The binder covers a patch of the phosphocarrier protein HPr, from unclassified Lachnospiraceae, where small and branched hydrophobic side chains on helices lie beside more polar strands and loops. The binder is a nanobody, with its three binding loops (CDR1, CDR2 and CDR3) facing this patch. Structures and effects on binding are presumably reasonable guesses from structure prediction, and none is a measurement.

Target sequence: MRQFDFNITSEIGMHARPAAGVAREAERYKSKISITHDDITLNGKSIIGLVALKARFGDDLTITIDGPDEDEAEKGMRKALKENLG

Starting nanobody: EVQLLESGGGLVQPGGSLRLSCAASGRPISDFFIGWFRQAPGKGREFVATIFDDPDDTYYGDSVKGRFTISRDNSKNTAYLQMNSLRAEDTAVYYCAAFDPRKADEAGGDLFQYWGQGTQVTVSS

Predicted structure:
């Protein structure tokens, strides 16, 4: 299991387009990927779930990855989060 | 607690246009993200479009992007799917769905909690 935090620096926050980018990266992996904001944990592979987190500029996300490809998934997710929410 | 009723389906020629409506009752449509899905005979359900809290915040499936537009009118408690440049492959039963983001849960497949009964769209010469 891997877990890390990410601070949102995108002014628009977790809207549909950045959520799609994050979810598409998450879909590449067999590992379970969860994203937590304000004690609400949702499926990182779900665009709808990601938008439902209501995460905005300056908010912190916690990413939890557990599965057979979790090392590669962590690298990919860190990059995708920076590209879409950084 | 919310009920959804689709309307506006029918027979249309290729290249034509059609507007589907999804009337909500029981709760305000503004409480929900609204999605449209479709299912052709013998196929699984396909995502079409979603509109979120912000009416400008929308997302479309690749097969309909640029041709379909999702919208909502909160004063009429109704969401819409404008379908332009229709093709035979758009033939399907179209379903409206609602997701209450305040009841979101971790993980799982289909997050939409409320579904309409569907309306048939047929694109044929």
């Amino acid at each position: 299991m891997r877990q890390f935090d990410f601070n949102i620096t995108s002014e628009i926050g977790m809207h549909a387009r950045p959520a799609a980018g994050v979810a598409r990266e998450a879909e590449r992996y067999k590992s379970k990927i969860s994203i937590t904001h304000d004690d609400i944990t949702l499926n990182g592979k779900s665009i709808i779930g990601l938008v439902a987190l209501k995460a905005r500029f300056g908010d912190d996300l916690t990413i939890t990855i557990d599965g057979p490809d979790e090392d590669e998934a962590e690298k990919g997710m860190r990059k995708a989060l920076k590209e879409n929410l950084g | 607690e919310v009920q959804l009723l689709e309307s506006g389906g029918g027979l249309v020629q290729p290249g034509g246009s059609l507007r589907l409506s999804c009337a909500a009752s029981g709760r305000p449509i503004s409480d929900f993200f609204i999605g449209w899905f479709r299912q052709a005979p013998g196929k699984g359900r396909e995502f079409v479009a979603t509109i979120f809290d912000d009416p400008d915040d929308t997302y479309y499936g690749d097969s309909v992007k640029g041709r379909f537009t999702i919208s909502r009118d909160n004063s009429k408690n109704t969401a819409y799917l404008q379908m332009n440049s229709l093709r035979a492959e758009d033939t399907a039963v179209y379903y409206c769905a609602a997701f209450d983001p305040r009841k979101a849960d971790e993980a799982g497949g289909d997050l939409f909690q409320y579904w309409g009964q569907g309306t048939q769209v047929t694109v044929s010469s």

Numbering runs sequentially along each chain and follows no antibody scheme. The target's Ala16, Ala20, Ile47, Ile48, Val51 and Ala52 form the helical surface. Its Lys32, Ser34, Thr41, Leu42 and Asn43 lie in strands, and His15, Ser46 and Lys54 in loops. Each variant is built on and compared with the incumbent, the best design so far, which at first is the starting nanobody.

## Variant 1

Changing aspartate 54 to arginine in CDR2, with glycine 108 to arginine, leucine 111 to phenylalanine and phenylalanine 112 to valine in CDR3, is predicted to make binding far worse. No reliable pose emerges. In the incumbent, Phe112 rests on target Ile48, Asp54 and Gly108 only graze target His15 and Asn43, and Leu111 has no stable contact. The lost ring or the two bulky cations could be responsible. The starting design stays.

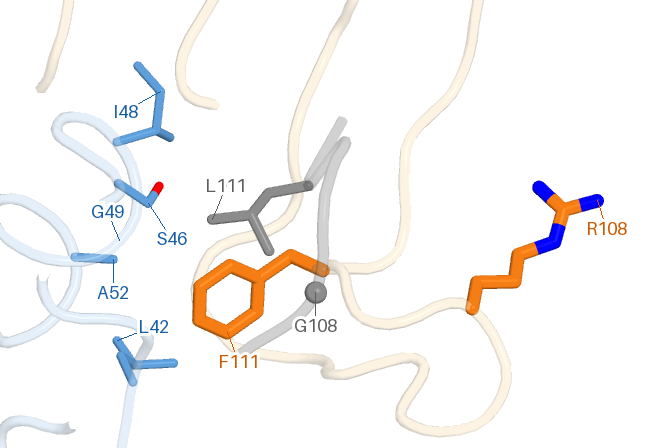
Leucine 111 to phenylalanine and glycine 108 to arginine, overlaid on the earlier pose near target Leu42, Ser46 and Ile48, with old side chains gray, new ones orange and target residues blue. Dashes in these pictures mark polar contacts in a single prediction; some don't hold up in repeat predictions, and the text doesn't count them.

## Variant 2

With tyrosine 59 to methionine in CDR2 and alanine 104 to glycine in CDR3, the nanobody is predicted to bind far worse. Tyr59 lies against target Ala20 and Ile47, whereas methionine reaches only Ile47. Gly104 lacks the methyl group that meets target Leu42, and binder Thr50 loses target Ile48. Thinner packing and a looser CDR3 may both contribute, and neither substitution is kept.

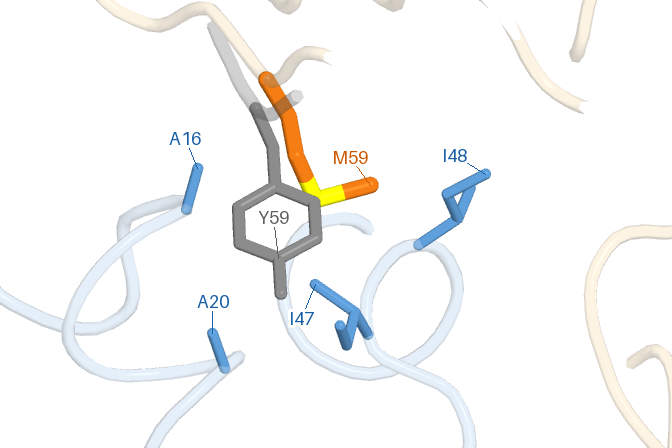
Tyrosine 59 to methionine beside target Ala20 and Ile47.

## Variant 3

Aspartate 57 to asparagine in CDR2, paired with alanine 107 to asparagine in CDR3, is predicted to bind worse. Asn57 preserves the hydrogen bond to the backbone of target Ala16 and adds one to His15, but no longer packs on Ala16. Asn107, replacing an unengaged alanine, hydrogen-bonds to target Lys32. Binder Asp110 gains bonds to target Ser46 and the Ile48 backbone, while Pro101 loses target Lys54. The added bonds bring no net predicted benefit, and the incumbent stands.

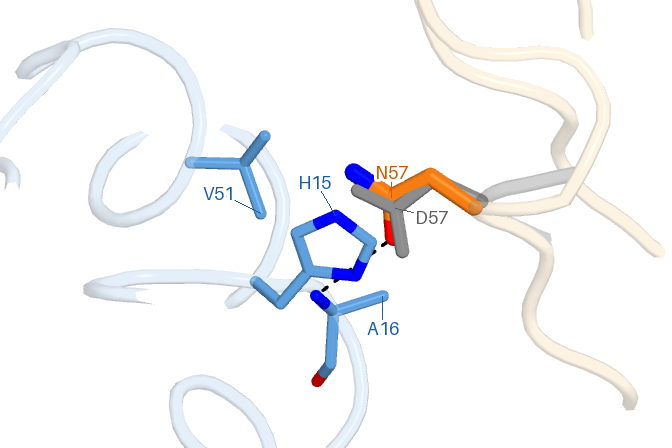
Aspartate 57 to asparagine near target His15 and Ala16.

## Variant 4

This variant combines aspartate 57 to glycine in CDR2 with phenylalanine 99 to tyrosine, alanine 104 to leucine and phenylalanine 112 to methionine in CDR3. It is predicted to bind worse and is dropped. Gly57 gives up target His15 and Ala16, and Leu104 trades target Leu42 for Ile40 and Ala52. Tyr99 and Met112 retain their predecessors' contacts, including target Ile48, but binder Phe33 loses Ile48 and Pro101 loses Ala52. The missing aspartate hydrogen bond is one plausible cost.

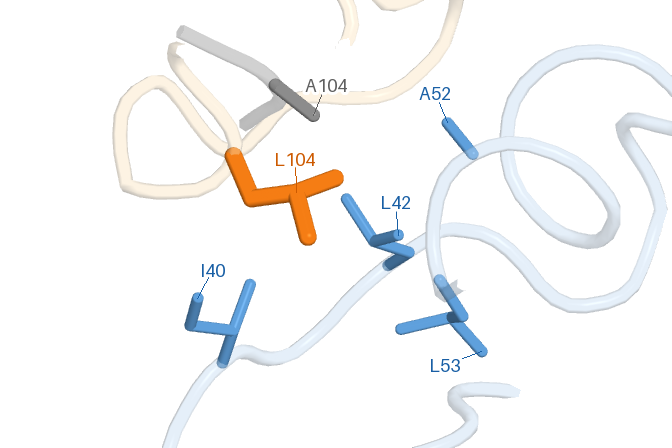
Alanine 104 to leucine among target Ile40, Leu42 and Ala52.

## Variant 5

Phenylalanine 52 to threonine in CDR2 comes with phenylalanine 99 to methionine, proline 101 to isoleucine and glycine 108 to aspartate in CDR3. Predicted binding is far worse, and the complex has no dependable pose. The incumbent's Phe52 spans target Ala16, Ile48 and Val51, probably too much surface for threonine to cover. Phe99 and Pro101 both meet target Ala52, so much of the hydrophobic face changes at once. The variant is discarded.

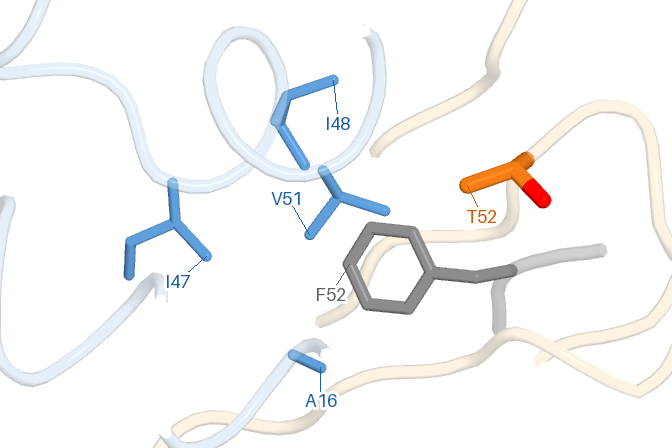
Phenylalanine 52 to threonine near target Ala16, Ile48 and Val51.

## Variant 6

Glycine 109 to serine, alone in CDR3, is predicted to bind better. Glycine has no lasting contact with the target, while serine hydrogen-bonds to the backbone of target Asn43. A small hydroxyl seems well suited to this exposed stretch of strand, and replacing glycine may also steady the loop. This variant becomes the incumbent.

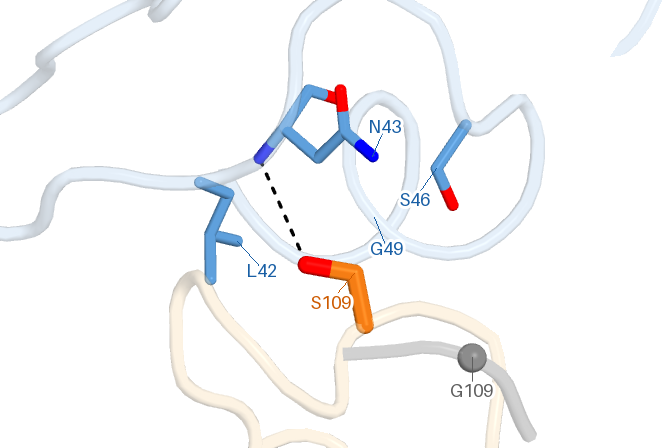
Glycine 109 to serine near target Asn43 and Ser46, with the old binder overlaid on the new pose.

## Variant 7

Two CDR2 substitutions, threonine 50 to isoleucine and tyrosine 59 to glutamate, give far worse predicted binding, with no credible pose. Thr50 sits against target Ile48, where a larger side chain may crowd its neighbours. Glutamate would bring a charge to the nonpolar Ala20 and Ile47 that Tyr59 covers on the target. The two effects cannot be separated, and the incumbent remains.

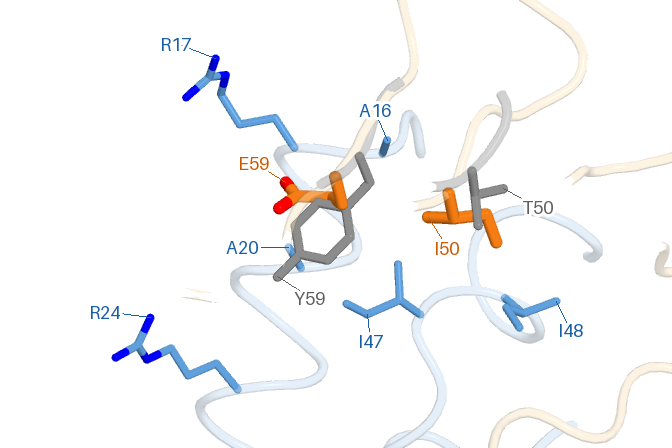
Tyrosine 59 to glutamate and threonine 50 to isoleucine near target Ala20, Ile47 and Ile48.

## Variant 8

The combination of phenylalanine 52 to tryptophan in CDR2 and glutamate 106 to leucine in CDR3 is predicted to bind far worse. Its placement on the target is uncertain. Tryptophan may be too large for the space Phe52 fills among target Ala16, Ile48 and Val51. Leucine can form neither Glu106's salt bridge with target Lys32 nor its hydrogen bond to target Ser34. Both original residues stay.

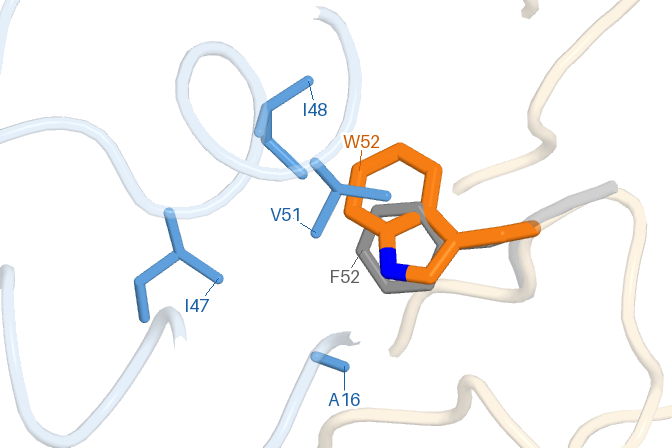
Phenylalanine 52 to tryptophan, overlaid on the earlier pose by target Ala16, Ile48 and Val51.

## Variant 9

Tyrosine 59 to arginine in CDR2, with proline 101 to threonine in CDR3, leaves predicted binding about the same. Arg59 loses target Ala20 but still lies on Ile47, presumably through its long aliphatic stem. Thr101 meets target Ala52 and Lys54 as proline does. Neither ring appears indispensable in this pairing, but the incumbent keeps its place.

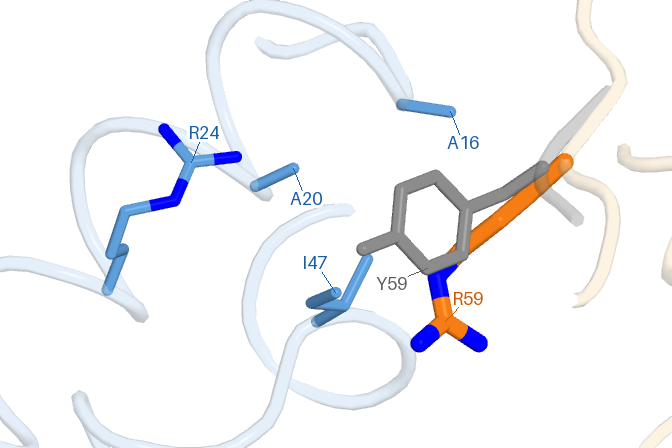
Tyrosine 59 to arginine near target Ala20, Arg24 and Ile47.

## Variant 10

On its own, phenylalanine 99 to lysine in CDR3 is predicted to bind far worse. Lysine still packs against target Ile48, as the ring does. Further along the loop, however, Glu106 loses its salt bridge to target Lys32, its hydrogen bond to Ser34 and its packing on Thr41. In this sequence the new charge may shift CDR3 away from the target's strands. The incumbent is unchanged.

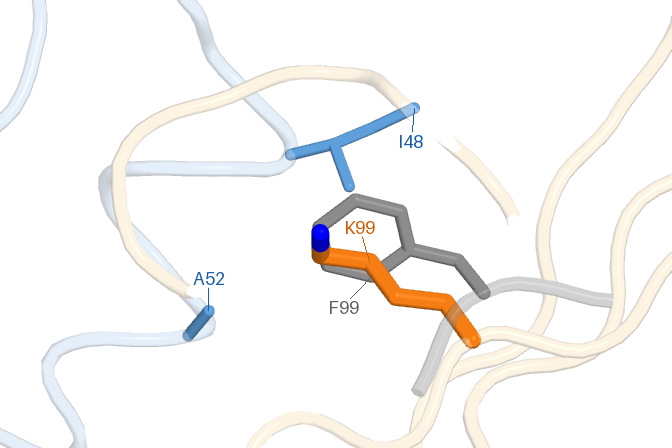
Phenylalanine 99 to lysine beside target Ile48 and Ala52.

## Variant 11

Within CDR3, lysine 103 to asparagine, aspartate 105 to threonine, alanine 107 to serine and leucine 111 to glutamate are together predicted to bind better. Asp105 brushes target Thr41 and Leu42, and threonine brushes only Leu42. The other positions have no persistent target contact before or after, so contacts do not explain the gain. Loop shape or charge may be involved. All four substitutions pass into the new incumbent.

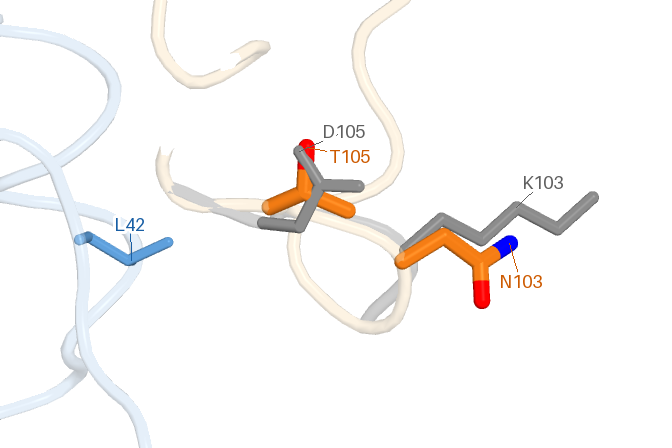
Aspartate 105 to threonine and lysine 103 to asparagine, with target Leu42.

## Variant 12

Tyrosine 59 to phenylalanine in CDR2 accompanies proline 101 to lysine, serine 109 to threonine and aspartate 110 to proline in CDR3, and predicted binding is far worse. Phe59 retains target Ala20 and Ile47, so suspicion falls on CDR3. Lys101 leaves target Ala52 and only skims Lys54, a like charge, while binder Asp53 loses its salt bridge to that lysine. Thr109 forfeits serine's hydrogen bonds to target Asn43 and Ser46, and Pro110 exchanges a bond to Ser46 for packing on Leu42 and Gly49. Nothing is carried forward.

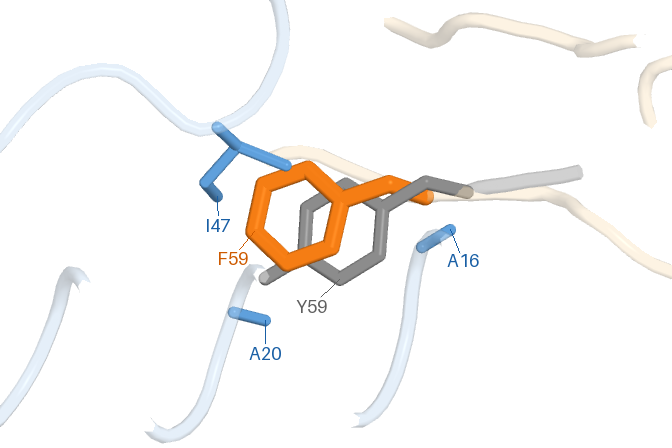
Tyrosine 59 to phenylalanine against target Ala20 and Ile47.

## Variant 13

With aspartate 57 to threonine in CDR2 and phenylalanine 112 to tryptophan in CDR3, binding is predicted to be worse. Thr57 still touches target Ala16 but loses the backbone hydrogen bond and the His15 contact. Trp112 stays on target Ile48, yet binder Ser109 loses its bond to target Asn43, perhaps because the larger ring displaces the loop. The incumbent is retained.

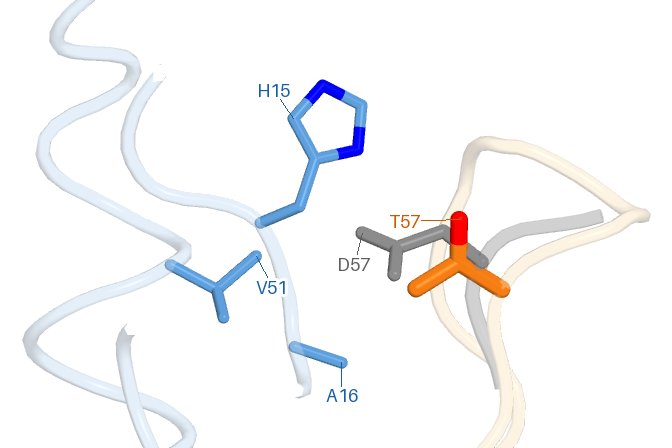
Aspartate 57 to threonine near target His15 and Ala16.

## Variant 14

Threonine 50 to serine and threonine 58 to glycine, both in CDR2, are predicted to bind far worse, and no trustworthy pose results. Thr50 meets target Ile48, while Thr58 merely grazes target Ala16. Such modest contacts hardly account for the size of the change. Branched side chains favor strand conformations, so removing both may loosen the structure supporting CDR2. The threonines stay.

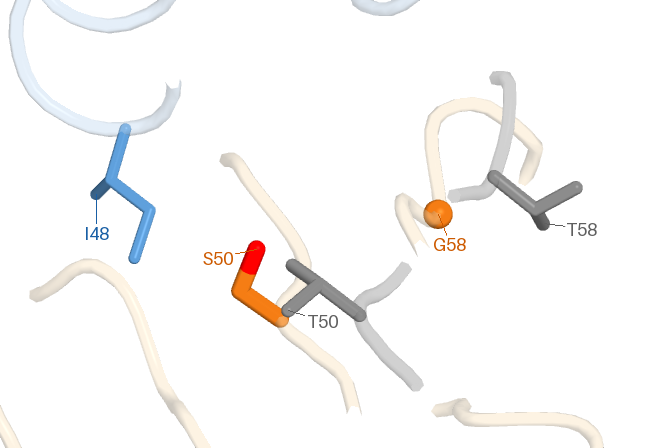
Threonine 50 to serine and threonine 58 to glycine, with target Ile48.

## Variant 15

In CDR3, glutamate 106 to valine and serine 109 to methionine make predicted binding far worse. Neither new side chain holds a contact, so the polar links to target Lys32, Ser34, Asn43 and Ser46 disappear. Binder Asp57 and Tyr59 gain hydrogen bonds to target His15 and Arg24, apparently too little to compensate. Hydrophobic groups seem a poor match for this polar edge, and the variant is set aside.

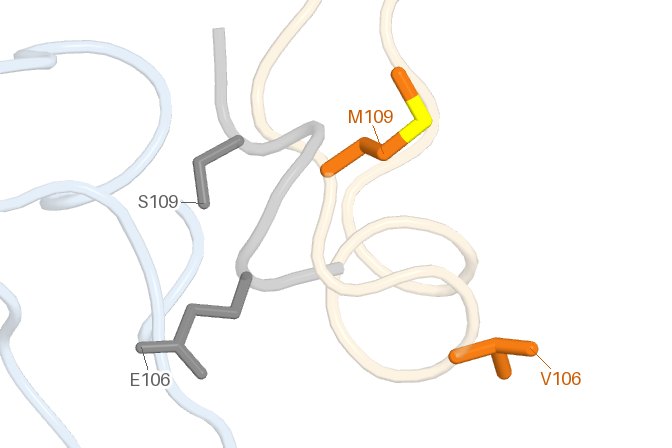
Glutamate 106 to valine and serine 109 to methionine, with the old binder overlaid on the new pose and no target residue close enough to draw.

## Variant 16

Phenylalanine 52 to tyrosine in CDR2, together with threonine 105 to glycine in CDR3, is predicted to bind worse. Tyr52 preserves the packing on target Ala16, Ile48 and Val51, and position 105 moves its faint contact from target Leu42 to Ile40. Binder Glu106 loses target Lys32 and Ser34, although Asp110 gains a bond to target Asn43. Flexibility next to the glutamate could explain this, but the tyrosine hydroxyl may also matter. The incumbent holds.

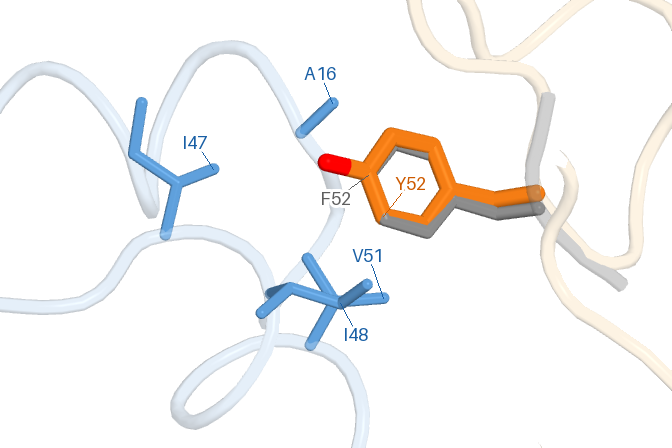
Phenylalanine 52 to tyrosine among target Ala16, Ile48 and Val51.

## Variant 17

Isoleucine 29 to valine in CDR1, with phenylalanine 99 to lysine in CDR3, is predicted to bind better. Position 29 stays clear of the target, and Lys99 packs on target Ile48. Binder Thr50 loses Ile48, and Ser109 and Asp110 loosen their contact with target Ser46, so the contacts offer no reason for the gain. Unlike in variant 10, Glu106 keeps its partners. Val29 or the more acidic CDR3 inherited from variant 11 may help accommodate the lysine. Both substitutions enter the new incumbent.

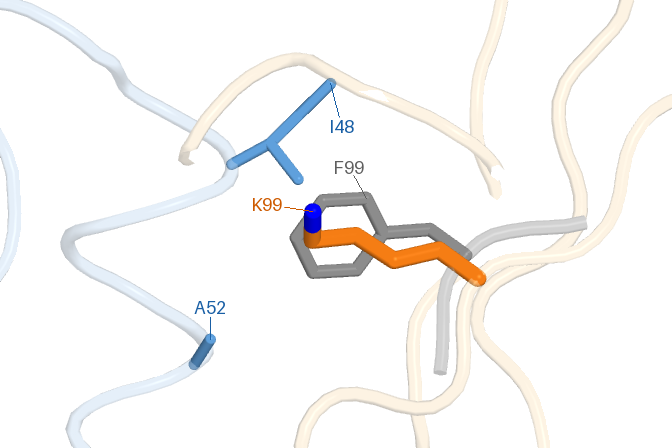
Phenylalanine 99 to lysine beside target Ile48 and Ala52.

## Variant 18

The single CDR1 substitution phenylalanine 33 to aspartate is predicted to bind far worse, leaving no well-defined pose. Phe33 covers target Ile48, Val51 and Ala52. Aspartate removes that cover and offers a carboxylate to side chains that cannot hydrogen-bond with it, which probably explains the loss. The phenylalanine is kept.

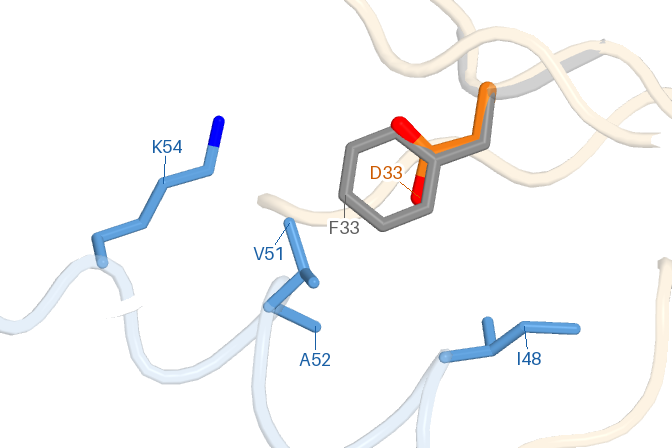
Phenylalanine 33 to aspartate, overlaid on the earlier pose by target Ile48, Val51 and Ala52.

## Variant 19

Isoleucine 34 to methionine in CDR1, aspartate 54 to serine in CDR2, and glutamate 106 to serine and serine 109 to glycine in CDR3 give far worse predicted binding. Position 34 remains off the target, and position 54 loses only a glancing contact with target His15. Ser106, short and uncharged, abandons target Lys32 and Ser34, and Gly109 cannot keep the side-chain bond to target Asn43. These CDR3 losses are the likeliest causes, and the incumbent stays.

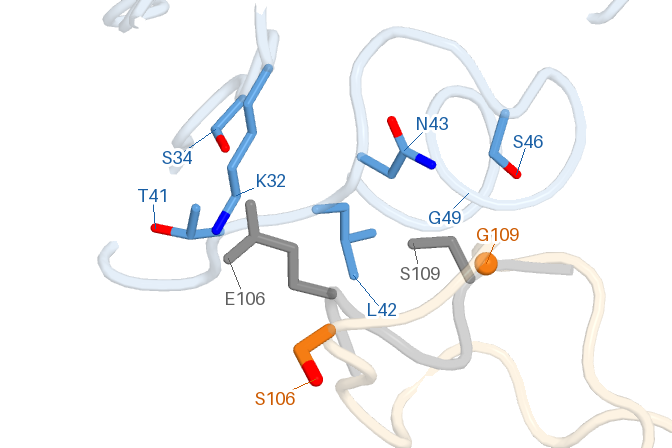
Serine 109 to glycine and glutamate 106 to serine near target Lys32, Ser34 and Asn43.

## The final design

Variant 17 is the best overall. It is predicted to bind far better than the starting nanobody, with a confidently modelled interface, and carries Val29, Lys99, Asn103, Thr105, Ser107, Ser109 and Glu111.

Final sequence: EVQLLESGGGLVQPGGSLRLSCAASGRPVSDFFIGWFRQAPGKGREFVATIFDDPDDTYYGDSVKGRFTISRDNSKNTAYLQMNSLRAEDTAVYYCAAKDPRNATESGSDEFQYWGQGTQVTVSS

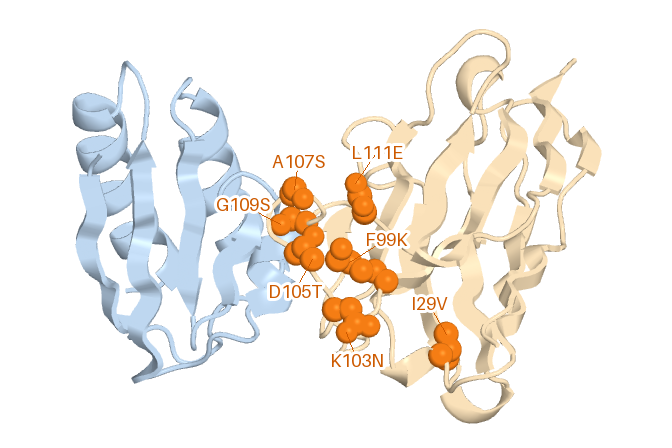
The final complex, with the target pale blue, the binder pale orange and the side chains that differ from the start as orange spheres.

## What this target asks of a binder

The predictions favor hydrophobic cover on the target's helices, centered on Ile48. Binder Phe33 and Phe52 span Ile48 and Val51, with Phe112 also on Ile48 and Pro101 on Ala52. The clearest thing to avoid is an acid at position 33. Every variant replacing Phe52 or Phe112 also fares worse, though always alongside other substitutions. Position 59, on target Ile47, appears to accept tyrosine or arginine, while lysine at 99 succeeds or fails depending on the rest of the nanobody.

Around this center, the predictions favor well-placed polar groups: Glu106 for target Lys32 and Ser34, Asp53 for target Lys54, Asp57 for the target's Ala16 backbone, and Asp110 for target Ser46. Serine at 109, bonded to the target's Asn43 backbone, is the only gain isolated to one substitution. The predictions discourage hydrophobic residues at 106 and 109, and every variant that introduces a glycine into CDR2 or CDR3 is predicted to bind worse, although none tests that change alone.